Substitutions in an antibody Fv modelled against a ribonuclease P protein

The starting design is an antibody Fv that sits across helices, strands and loops of its target, the protein component of ribonuclease P from Magnetococcales.

Target sequence: MQRDASFPRSSRILDGAEFKLVTSSGRKLGGRFFLLFARQVPLERSRLGITVSRKVGNAVVRNRIKRHLREFFRRQRPLLQRGYDWVVIARPQAGGAVAAGLQQDLVKLFAGFVHRD

Starting design: VH: QVQLKESGPGLVAPSQSLSITCTVSGFSLSDYGMHWVRQPPGKGLEWLGVIQIDDSTYYNSALMSRVSISKDNSKSQVFLKMKSLQTDDTAMYYCARIFAYDPDEDEDTDYWGQGTSVTVSS VL: QAVVTQESALTTSPGETVTLTCRSSTGDDGYVIDGNWVQEKPDHLFTGLIGGMGDRVPGVPARFSGSLIGDKAALTITGAQTEDEAIYFCALDYGNVWVFGGGTKLTVL

Here is the predicted structure of the unmutated complex.
């Protein structure tokens, strides 16, 4: 059970067509290390698709960045507005970033989607 | 392979409407959003709008009362309609598959049509 | 109503490095936005250079790179060539609404 259970299949965008729907139709927000696409959906759930370009680095580097993204989303999901499909794409320059920089960028990108009571 | 071709009226009288058809091949309109862009003679580019794969449309705010974009996926066609044309609407009009990232190929996309000339003359 | 500002003209020489910039009138609203970059050559030949990820469109020579310099999007040509003489447009994305800059005429002498 190594897989991050806090990131279950129902929380993931697994279909390529759905992925493209978000990246083609969603609102784009640009960060230093990541792009965020957000598409409002009629469902009361939030799903996350993650892409890390091969240009970011080797498999070790890419897996480190995927792990940061999954951990960030796991921690933030209870605080985020529902009814969005998100796609996060790591930019090539993310490969050289330290963990704190990745975290700051993600916090800034998702700030507008934090749930308000 | 990927081809985009605009077909329009050429000449339009002032106050009349414009219709341009973009016919695409080499890809499906269910997979990509399509943009319309124009360039008046001797001037820069002006983005007109986009129709996304879910049929949502977004327009240049200065033109949104006059511009409409639609498509027919089964015919591989995207349509630009503009009303109340004036002489300053004279331009080359382009459809384009641009500003999109293809996550399957990990690449940005850029394909432009040849453009069609539209002259608005009294 | 966002306005996107570019240098109107720049001159460089073969082998030199030149940087074109692109700035939003509204700032970045707390974000740094890479521009999409498009080259225009005669007659109305448009070629995308830098796409939405801030990376080169396939087939674009490696001398072209996109970046951020402060609050501006930038296109850098490292080792300019005479065939790079063209008009360069940037486009910024304001949530599915794009705005082109006025274009930069690059002269390579």
């Amino acid at each position: 059970m190594q897989r991050d259970a806090s990131f279950p299949r129902s929380s993931r965008i697994l279909d390529g067509a759905e992925f493209k729907l978000v990246t083609s139709s969603g609102r784009k927000l640009g960060g230093r290390f990541f792009l965020l696409f957000a598409r409002q959906v009629p469902l009361e759930r939030s799903r996350l698709g993650i892409t890390v370009s091969r240009k970011v680095g080797n498999a070790v580097v890419r897996n480190r960045i995927k792990r940061h993204l999954r951990e960030f989303f796991r921690r933030q999901r209870p605080l985020l507005q529902r009814g969005y499909d998100w796609v996060v794409i790591a930019r090539p320059q993310a490969g050289g970033a330290v963990a704190a920089g990745l975290q700051q960028d993600l916090v800034k990108l998702f700030a507008g989607f934090v749930h308000r009571d | 392979q990927v081809q985009l071709k605009e077909s329009g009226p050429g000449l339009v009288a002032p106050s009349q409407s414009l219709s341009i058809t973009c016919t695409v091949s080499g890809f499906s309109l269910s997979d990509y959003g399509m943009h319309w862009v124009r360039q008046p003679p001797g001037k820069g580019l002006e983005w007109l709008g986009v129709i996304q794969i879910d049929d949502s449309t977004y327009y240049n705010s200065a033109l949104m009362s006059r511009v409409s974009i639609s498509k027919d996926n089964s015919k591989s066609q995207v349509f630009l309609k503009m009303k109340s044309l004036q002489t300053d609407d004279t331009a080359m009009y382009y459809c384009a598959r641009i500003f999109a990232y293809d996550p399957d190929e990990d690449e940005d996309t850029d394909y432009w049509g040849q453009g069609t000339s539209v002259t608005v003359s009294s | 109503q966002a306005v996107v500002t570019q240098e109107s003209a720049l001159t460089t020489s073969p082998g030199e490095t030149v940087t074109l910039t692109c700035r939003s009138s509204t700032g970045d609203d707390g974000y740094v936005i890479d521009g999409n970059w498009v080259q225009e050559k005669p007659d109305h030949l448009f070629t995308g250079l830098i796409g939405g990820m801030g990376d080169r469109v396939p087939g674009v020579p490696a001398r072209f790179s996109g970046s951020l310099i402060g609050d501006k999007a930038a296109l850098t040509i490292t080792g300019a060539q005479t065939e790079d003489e063209a008009i360069y447009f940037c486009a910024l994305d304001y949530g599915n609404v794009w705005v082109f800059g006025g274009g930069t005429k690059l002269t390579v002498l």

All structures and effects on binding come from computational prediction, and none is measured. Binder residues are marked HC (heavy chain) or LC (light chain), and unmarked residues belong to the target. Numbering runs sequentially along each chain rather than by an antibody scheme.

Four aspartates meet basic target residues: HC Asp54 pairs with Arg39, HC Asp104 with Lys20, LC Asp34 with Arg91 and LC Asp55 with Lys55. HC Ile53 rests on Leu21, HC Tyr101 and LC Met53 share Ile89, and LC Tyr31 lies against Leu29, Gly30, Lys108 and Leu109. Each mutant is made from, and compared with, the best design so far, called the reference.

1. For HC Ile53Val with LC Gly95Asp, predicted affinity is essentially flat. The smaller valine still touches Leu21, and the new aspartate forms a salt bridge with Arg27. Among other changes, LC Asn96 loses its hydrogen bond to Ser25, so gains and losses may cancel. The starting design remains the reference.

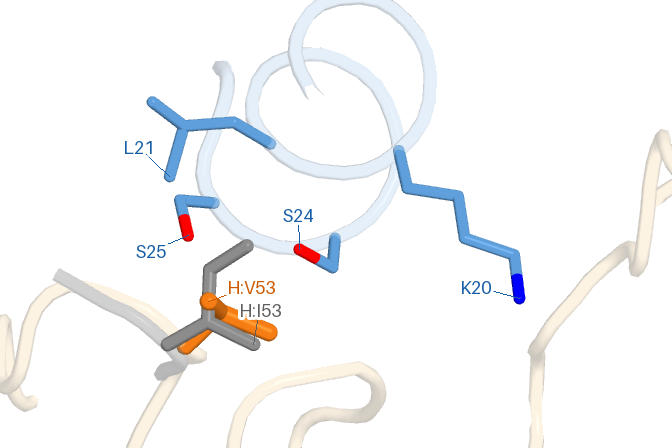
HC Ile53Val near Leu21, Ser24 and Ser25, with the old side chain in gray, the new one in orange and target residues in blue. Dashes in these pictures mark polar contacts in a single prediction; a bond that most other predictions lack is treated as absent in the text.

2. The short version for HC Ile53Phe with HC Asp54Phe: likely much worse binding. Both original residues touch Leu21, and the aspartate also pairs with Arg39. The mutant cannot be placed reliably, perhaps because two adjacent rings crowd this helix while a charge pair is removed.

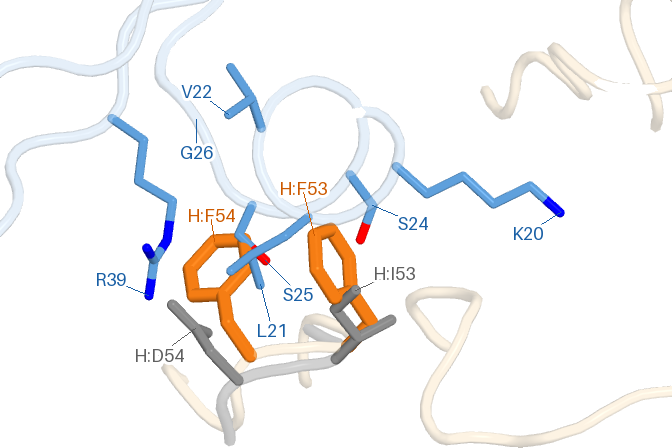
HC Ile53Phe and HC Asp54Phe, overlaid on the reference pose near Leu21, Ser25 and Arg39.

3. HC Asp54Trp leaves the Fv a far weaker predicted binder. No dependable pose emerges, so changing this position alone is enough to do harm. A bulky, neutral indole probably suits the site between Leu21 and Arg39 poorly, although size and charge are not separated here.

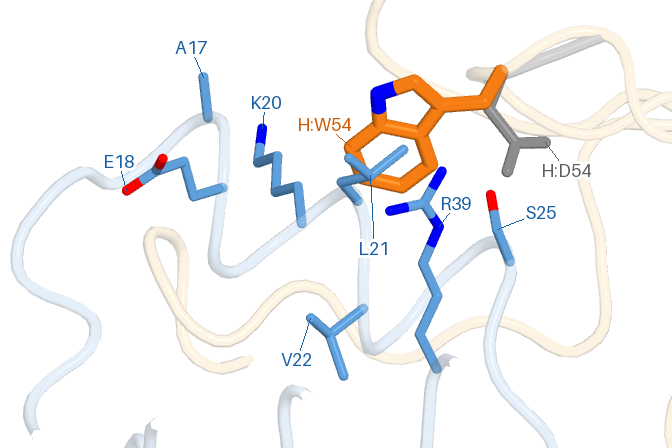
HC Asp54Trp, overlaid on the reference pose near Leu21, Ser25 and Arg39.

4. With HC Ile53Leu and HC Asp106Glu in place, the target is predicted to be engaged about as well as by the reference. Leucine preserves the hydrophobic contact with Leu21. The longer glutamate gives up hydrogen bonds to Ser53 and the Arg54 backbone, and the contacts do not explain why this costs so little. Neither substitution is kept.

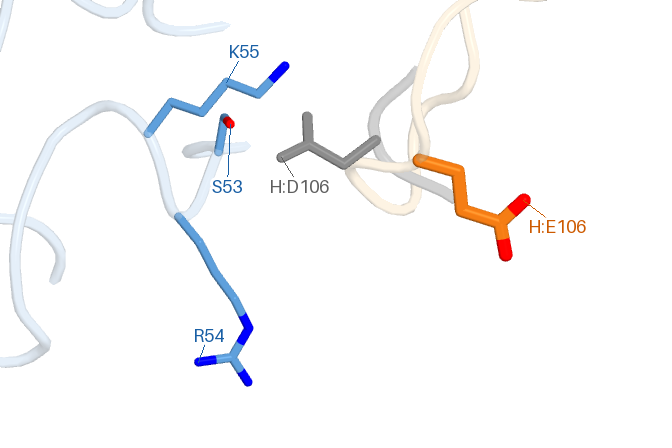
HC Asp106Glu beside Ser53, Arg54 and Lys55.

5. For HC Ile53Arg, HC Asp102Ser and LC Val32Arg together, predicted affinity is down. In the reference, the isoleucine lies on Leu21, while the other two graze Lys20 and Gly30, respectively. The mutant's placement is uncertain. Adding two positive charges and removing a negative one plausibly works against this basic surface, but no single substitution can be blamed.

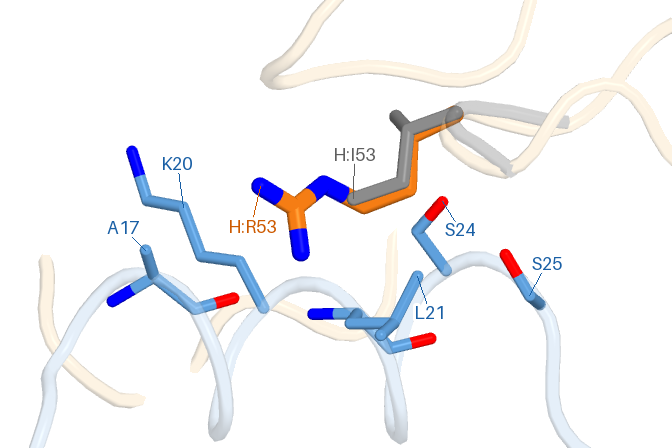
HC Ile53Arg, overlaid on the reference pose near Lys20, Leu21 and Ser24.

6. The short version for LC Ile33Val: likely no change in binding. Neither side chain makes lasting contact with the target in this pose, although HC Ile53 now also reaches Ser24. The reference stands.

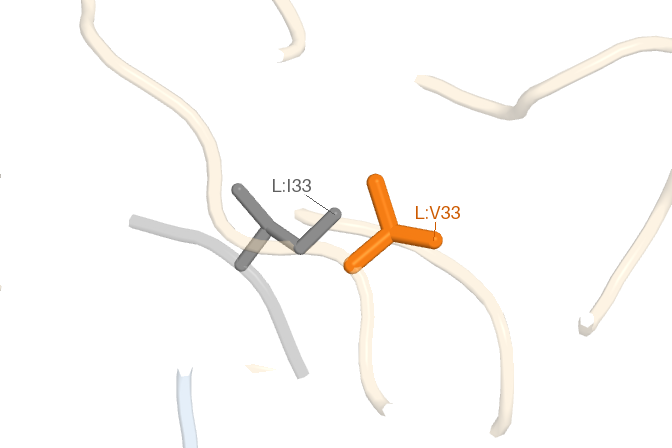
LC Ile33Val, with no target residue near enough to draw.

7. LC Gly30Ala with LC Tyr31Glu leaves the Fv an about equally good binder in prediction. Alanine loses the glycine's faint contact with Lys108. Glutamate retains only Leu29 among the tyrosine's partners but adds a salt bridge to Arg27, which may offset the lost packing. The pair is not retained.

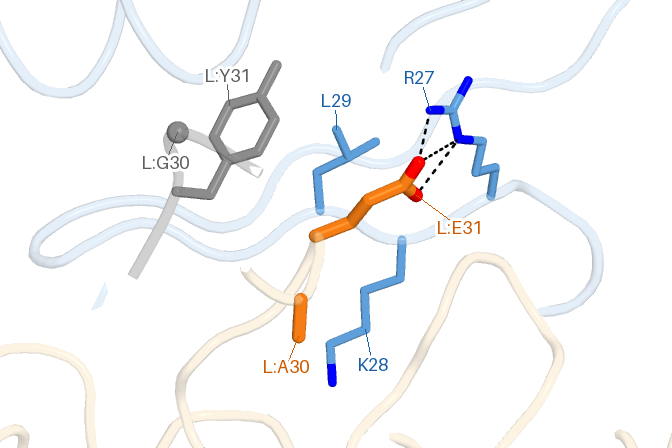
LC Tyr31Glu and LC Gly30Ala near Arg27, Lys28 and Leu29, with the old binder overlaid on the new pose.

8. With LC Asn96Ser in place, modelled engagement roughly matches the reference, which is kept. A hydrogen bond to the Ser25 backbone gives way to one with the Gly26 backbone, apparently an even trade between small polar side chains.

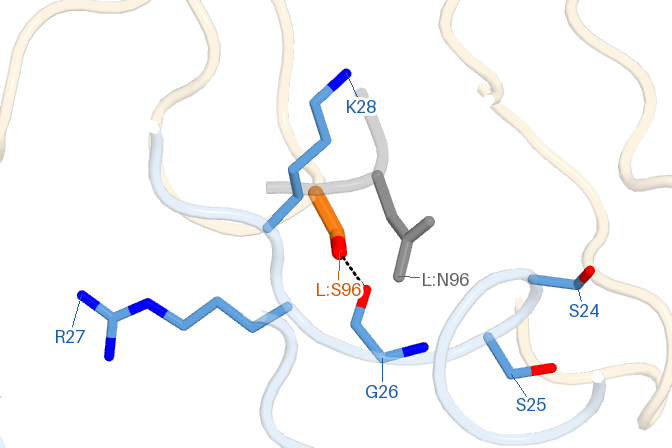
LC Asn96Ser beside Ser25 and Gly26.

9. For HC Tyr101Phe with HC Asp108Leu, predicted affinity is sharply down. The tyrosine originally lies against Ile89, whereas the aspartate has no stable target partner. The lost hydroxyl, the lost charge or an altered loop shape could be responsible, and the mutant yields no trustworthy pose to distinguish them.

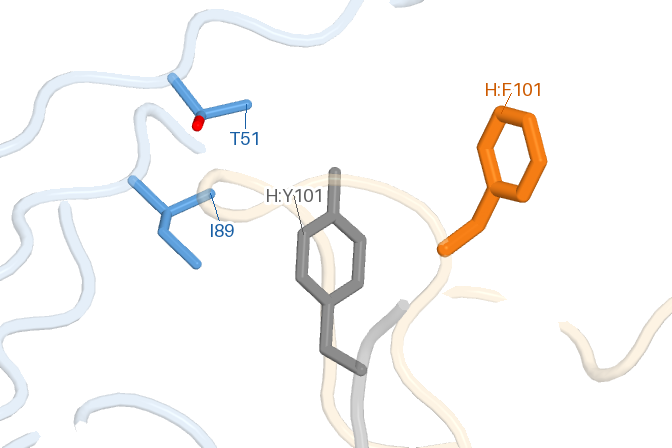
HC Tyr101Phe, overlaid on the reference pose near Thr51 and Ile89.

10. The short version for HC Asp106Leu, LC Gly30Trp and LC Gly52Glu: likely worse binding. Leucine cannot reproduce the aspartate's hydrogen bonds to Ser53 and Arg54. LC Gly30 skims Lys108 and LC Gly52 skims Lys28 and Leu35, so larger residues might crowd the target or strain their loops. The new contacts cannot be assigned with confidence.

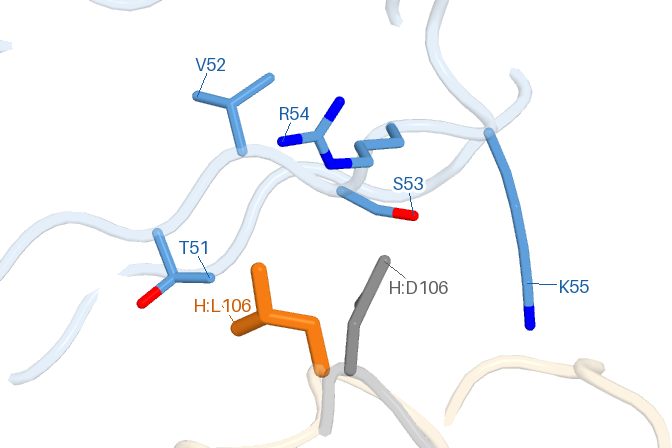
HC Asp106Leu, overlaid on the reference pose near Ser53, Arg54 and Lys55.

11. HC Asp102Gly with LC Asp34Asn leaves the Fv a stronger predicted binder, and this mutant becomes the reference. The asparagine forfeits the Arg91 salt bridge, and the glycine only brushes Phe19, Lys20 and Thr51. The pose shifts, however: HC Ala100 meets Ser24, and HC Tyr101 gains packing and a backbone hydrogen bond with Thr23, while HC Gln52 and HC Asp106 lose bonds to Ser24 and Ser53. The gain may come from this reseating, possibly helped by glycine's flexibility, but neither substitution is tested alone.

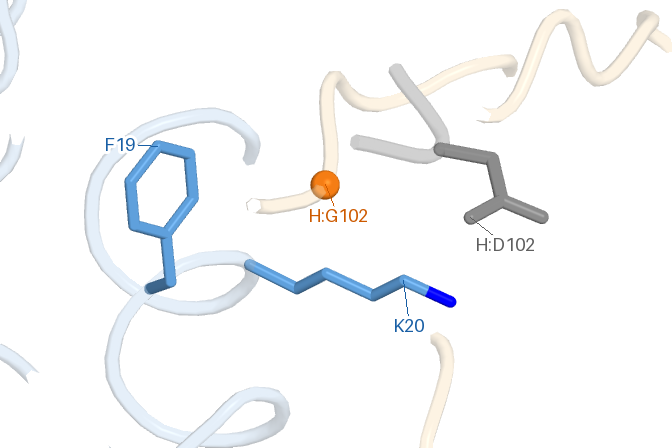
HC Asp102Gly near Phe19 and Lys20, with the old binder overlaid on the new pose.

12. With LC Gly54Asp and LC Asn96His in place, the target is predicted to be engaged far worse than by the reference. Beforehand, the asparagine touches Ser25 and the glycine has no consistent contact. The mutant has no credible placement, so contacts leave the loss unexplained.

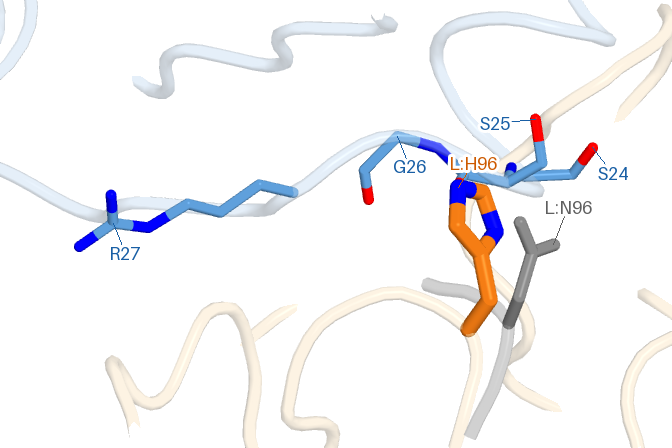
LC Asn96His, overlaid on the reference pose near Ser25, Gly26 and Arg27.

13. For LC Tyr31Phe with LC Val32Thr, predicted affinity is about level. The ring trades Gly30, Gly31, Lys108 and Leu109 for Leu29, and threonine, like valine, hardly reaches Gly30. A new salt bridge from LC Asp55 to Arg91 may compensate for the reduced packing. The reference is unchanged.

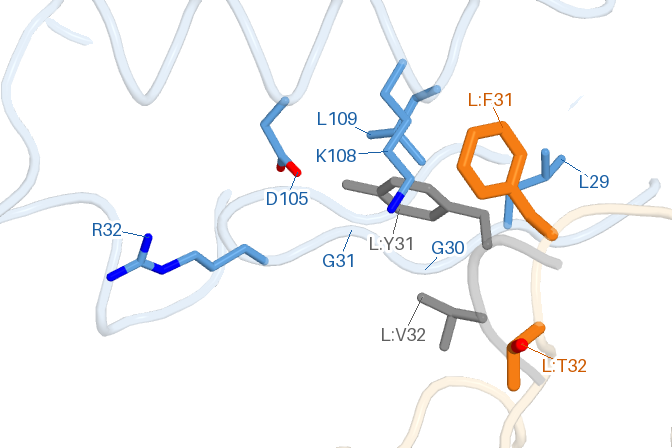
LC Tyr31Phe and LC Val32Thr near Leu29, Gly30, Lys108 and Leu109.

14. The short version for HC Pro103Met, LC Ile33Val and LC Asp93Glu: likely better binding, and all three are carried forward. Methionine keeps the proline's contacts with Gly16 and Phe19, and glutamate keeps the salt bridge to Lys28. The pose shifts, and LC Val33 nestles against Lys28, Leu29 and Leu35, where the isoleucine had no regular partner. HC Gln52 regains its bond to Ser24 and the LC Val32 backbone bonds to Arg91, though some packing elsewhere is lost. Since the valine alone is neutral in mutant 6, any benefit from it probably depends on the other changes.

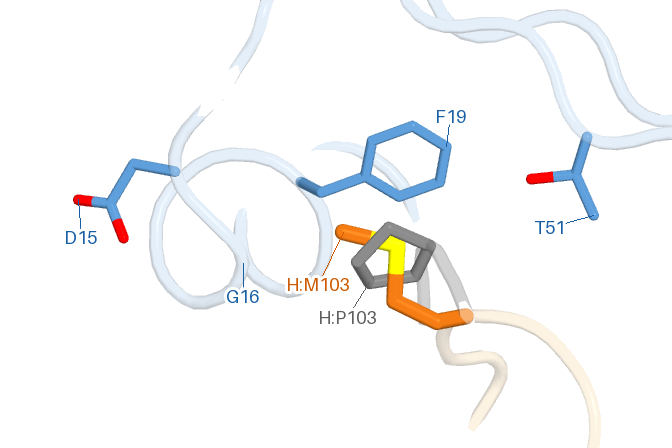
HC Pro103Met beside Gly16 and Phe19.

15. LC Asn96His leaves the Fv a stronger predicted binder and joins the reference. Histidine maintains the hydrogen bond to the Gly26 backbone and adds packing against Ser25 and Lys28, which probably accounts for the gain. This casts suspicion on LC Gly54Asp in mutant 12, although the sequence and pose have since changed.

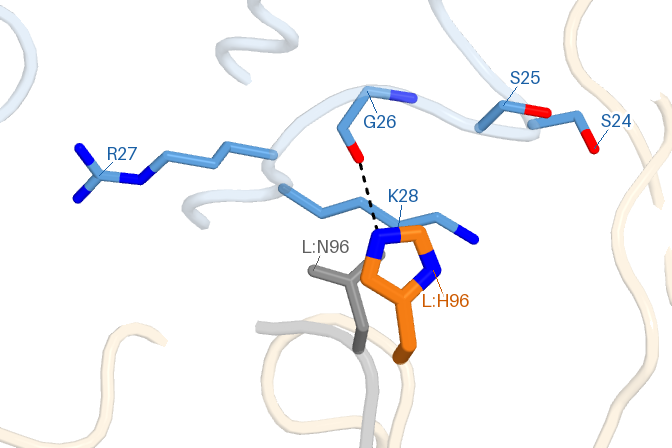
LC Asn96His beside Ser25, Gly26 and Lys28.

16. With HC Met34Leu and HC Gln52Asn in place, expected engagement is about that of the reference. HC position 34 has no persistent target contact with either residue. The shorter asparagine loses the glutamine's hydrogen bonds to Ser24 and only grazes Ser24 and Ser25, so the contacts do not account for the tie. Neither substitution is adopted.

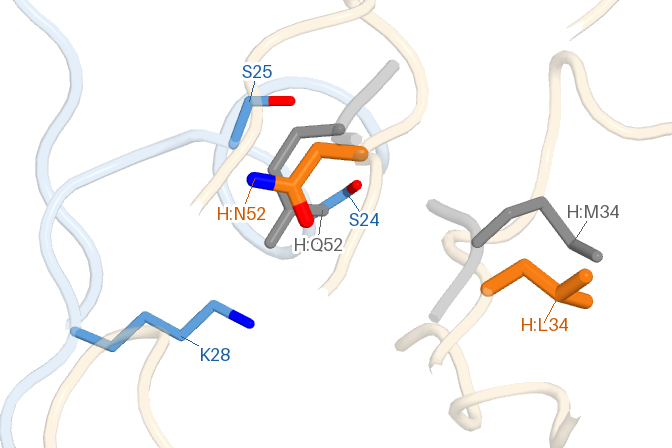
HC Gln52Asn and HC Met34Leu, shown with Ser24, Ser25 and Lys28.

Mutant 15 is the best design overall and is predicted to bind far better than the start, with a confidently modelled interface. It carries HC Asp102Gly, HC Pro103Met, LC Ile33Val, LC Asp34Asn, LC Asp93Glu and LC Asn96His.

Final design: VH: QVQLKESGPGLVAPSQSLSITCTVSGFSLSDYGMHWVRQPPGKGLEWLGVIQIDDSTYYNSALMSRVSISKDNSKSQVFLKMKSLQTDDTAMYYCARIFAYGMDEDEDTDYWGQGTSVTVSS VL: QAVVTQESALTTSPGETVTLTCRSSTGDDGYVVNGNWVQEKPDHLFTGLIGGMGDRVPGVPARFSGSLIGDKAALTITGAQTEDEAIYFCALEYGHVWVFGGGTKLTVL

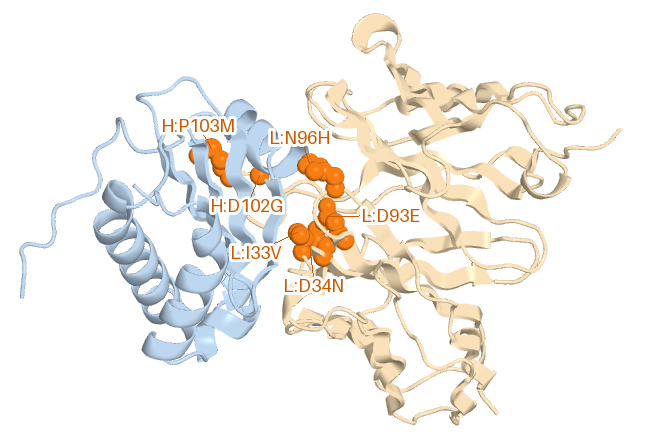
The whole final complex, with the target in pale blue, the binder in pale orange and side chains that differ from the start as orange spheres.

The predictions favor hydrophobic packing combined with acidic partners for the target's basic residues. Aromatic HC Tyr101 covers Thr23, Leu35, Phe37 and Ile89, nonpolar LC Val33 and LC Met53 share Leu35, and HC Met103 lies along Leu14 to Gly16 and Phe19. Carboxylates meet Arg54 (HC Glu105), Lys55 (HC Asp106 and LC Asp55) and Lys28 (LC Glu93). Around Leu21 to Gly26, the preferred residues are an aliphatic side chain at HC 53, a small hydrogen-bonding aspartate at HC 54 and histidine at LC 96, the only gain traced to a single substitution. LC 31 tolerates some variety, and not every salt bridge needs preserving. The predictions disfavor bulky aromatics at HC 54. On the weaker evidence of combined substitutions, they also argue against added arginines, large or charged replacements for the LC glycines at 30, 52 and 54, and leucine in place of HC Asp106 or HC Asp108.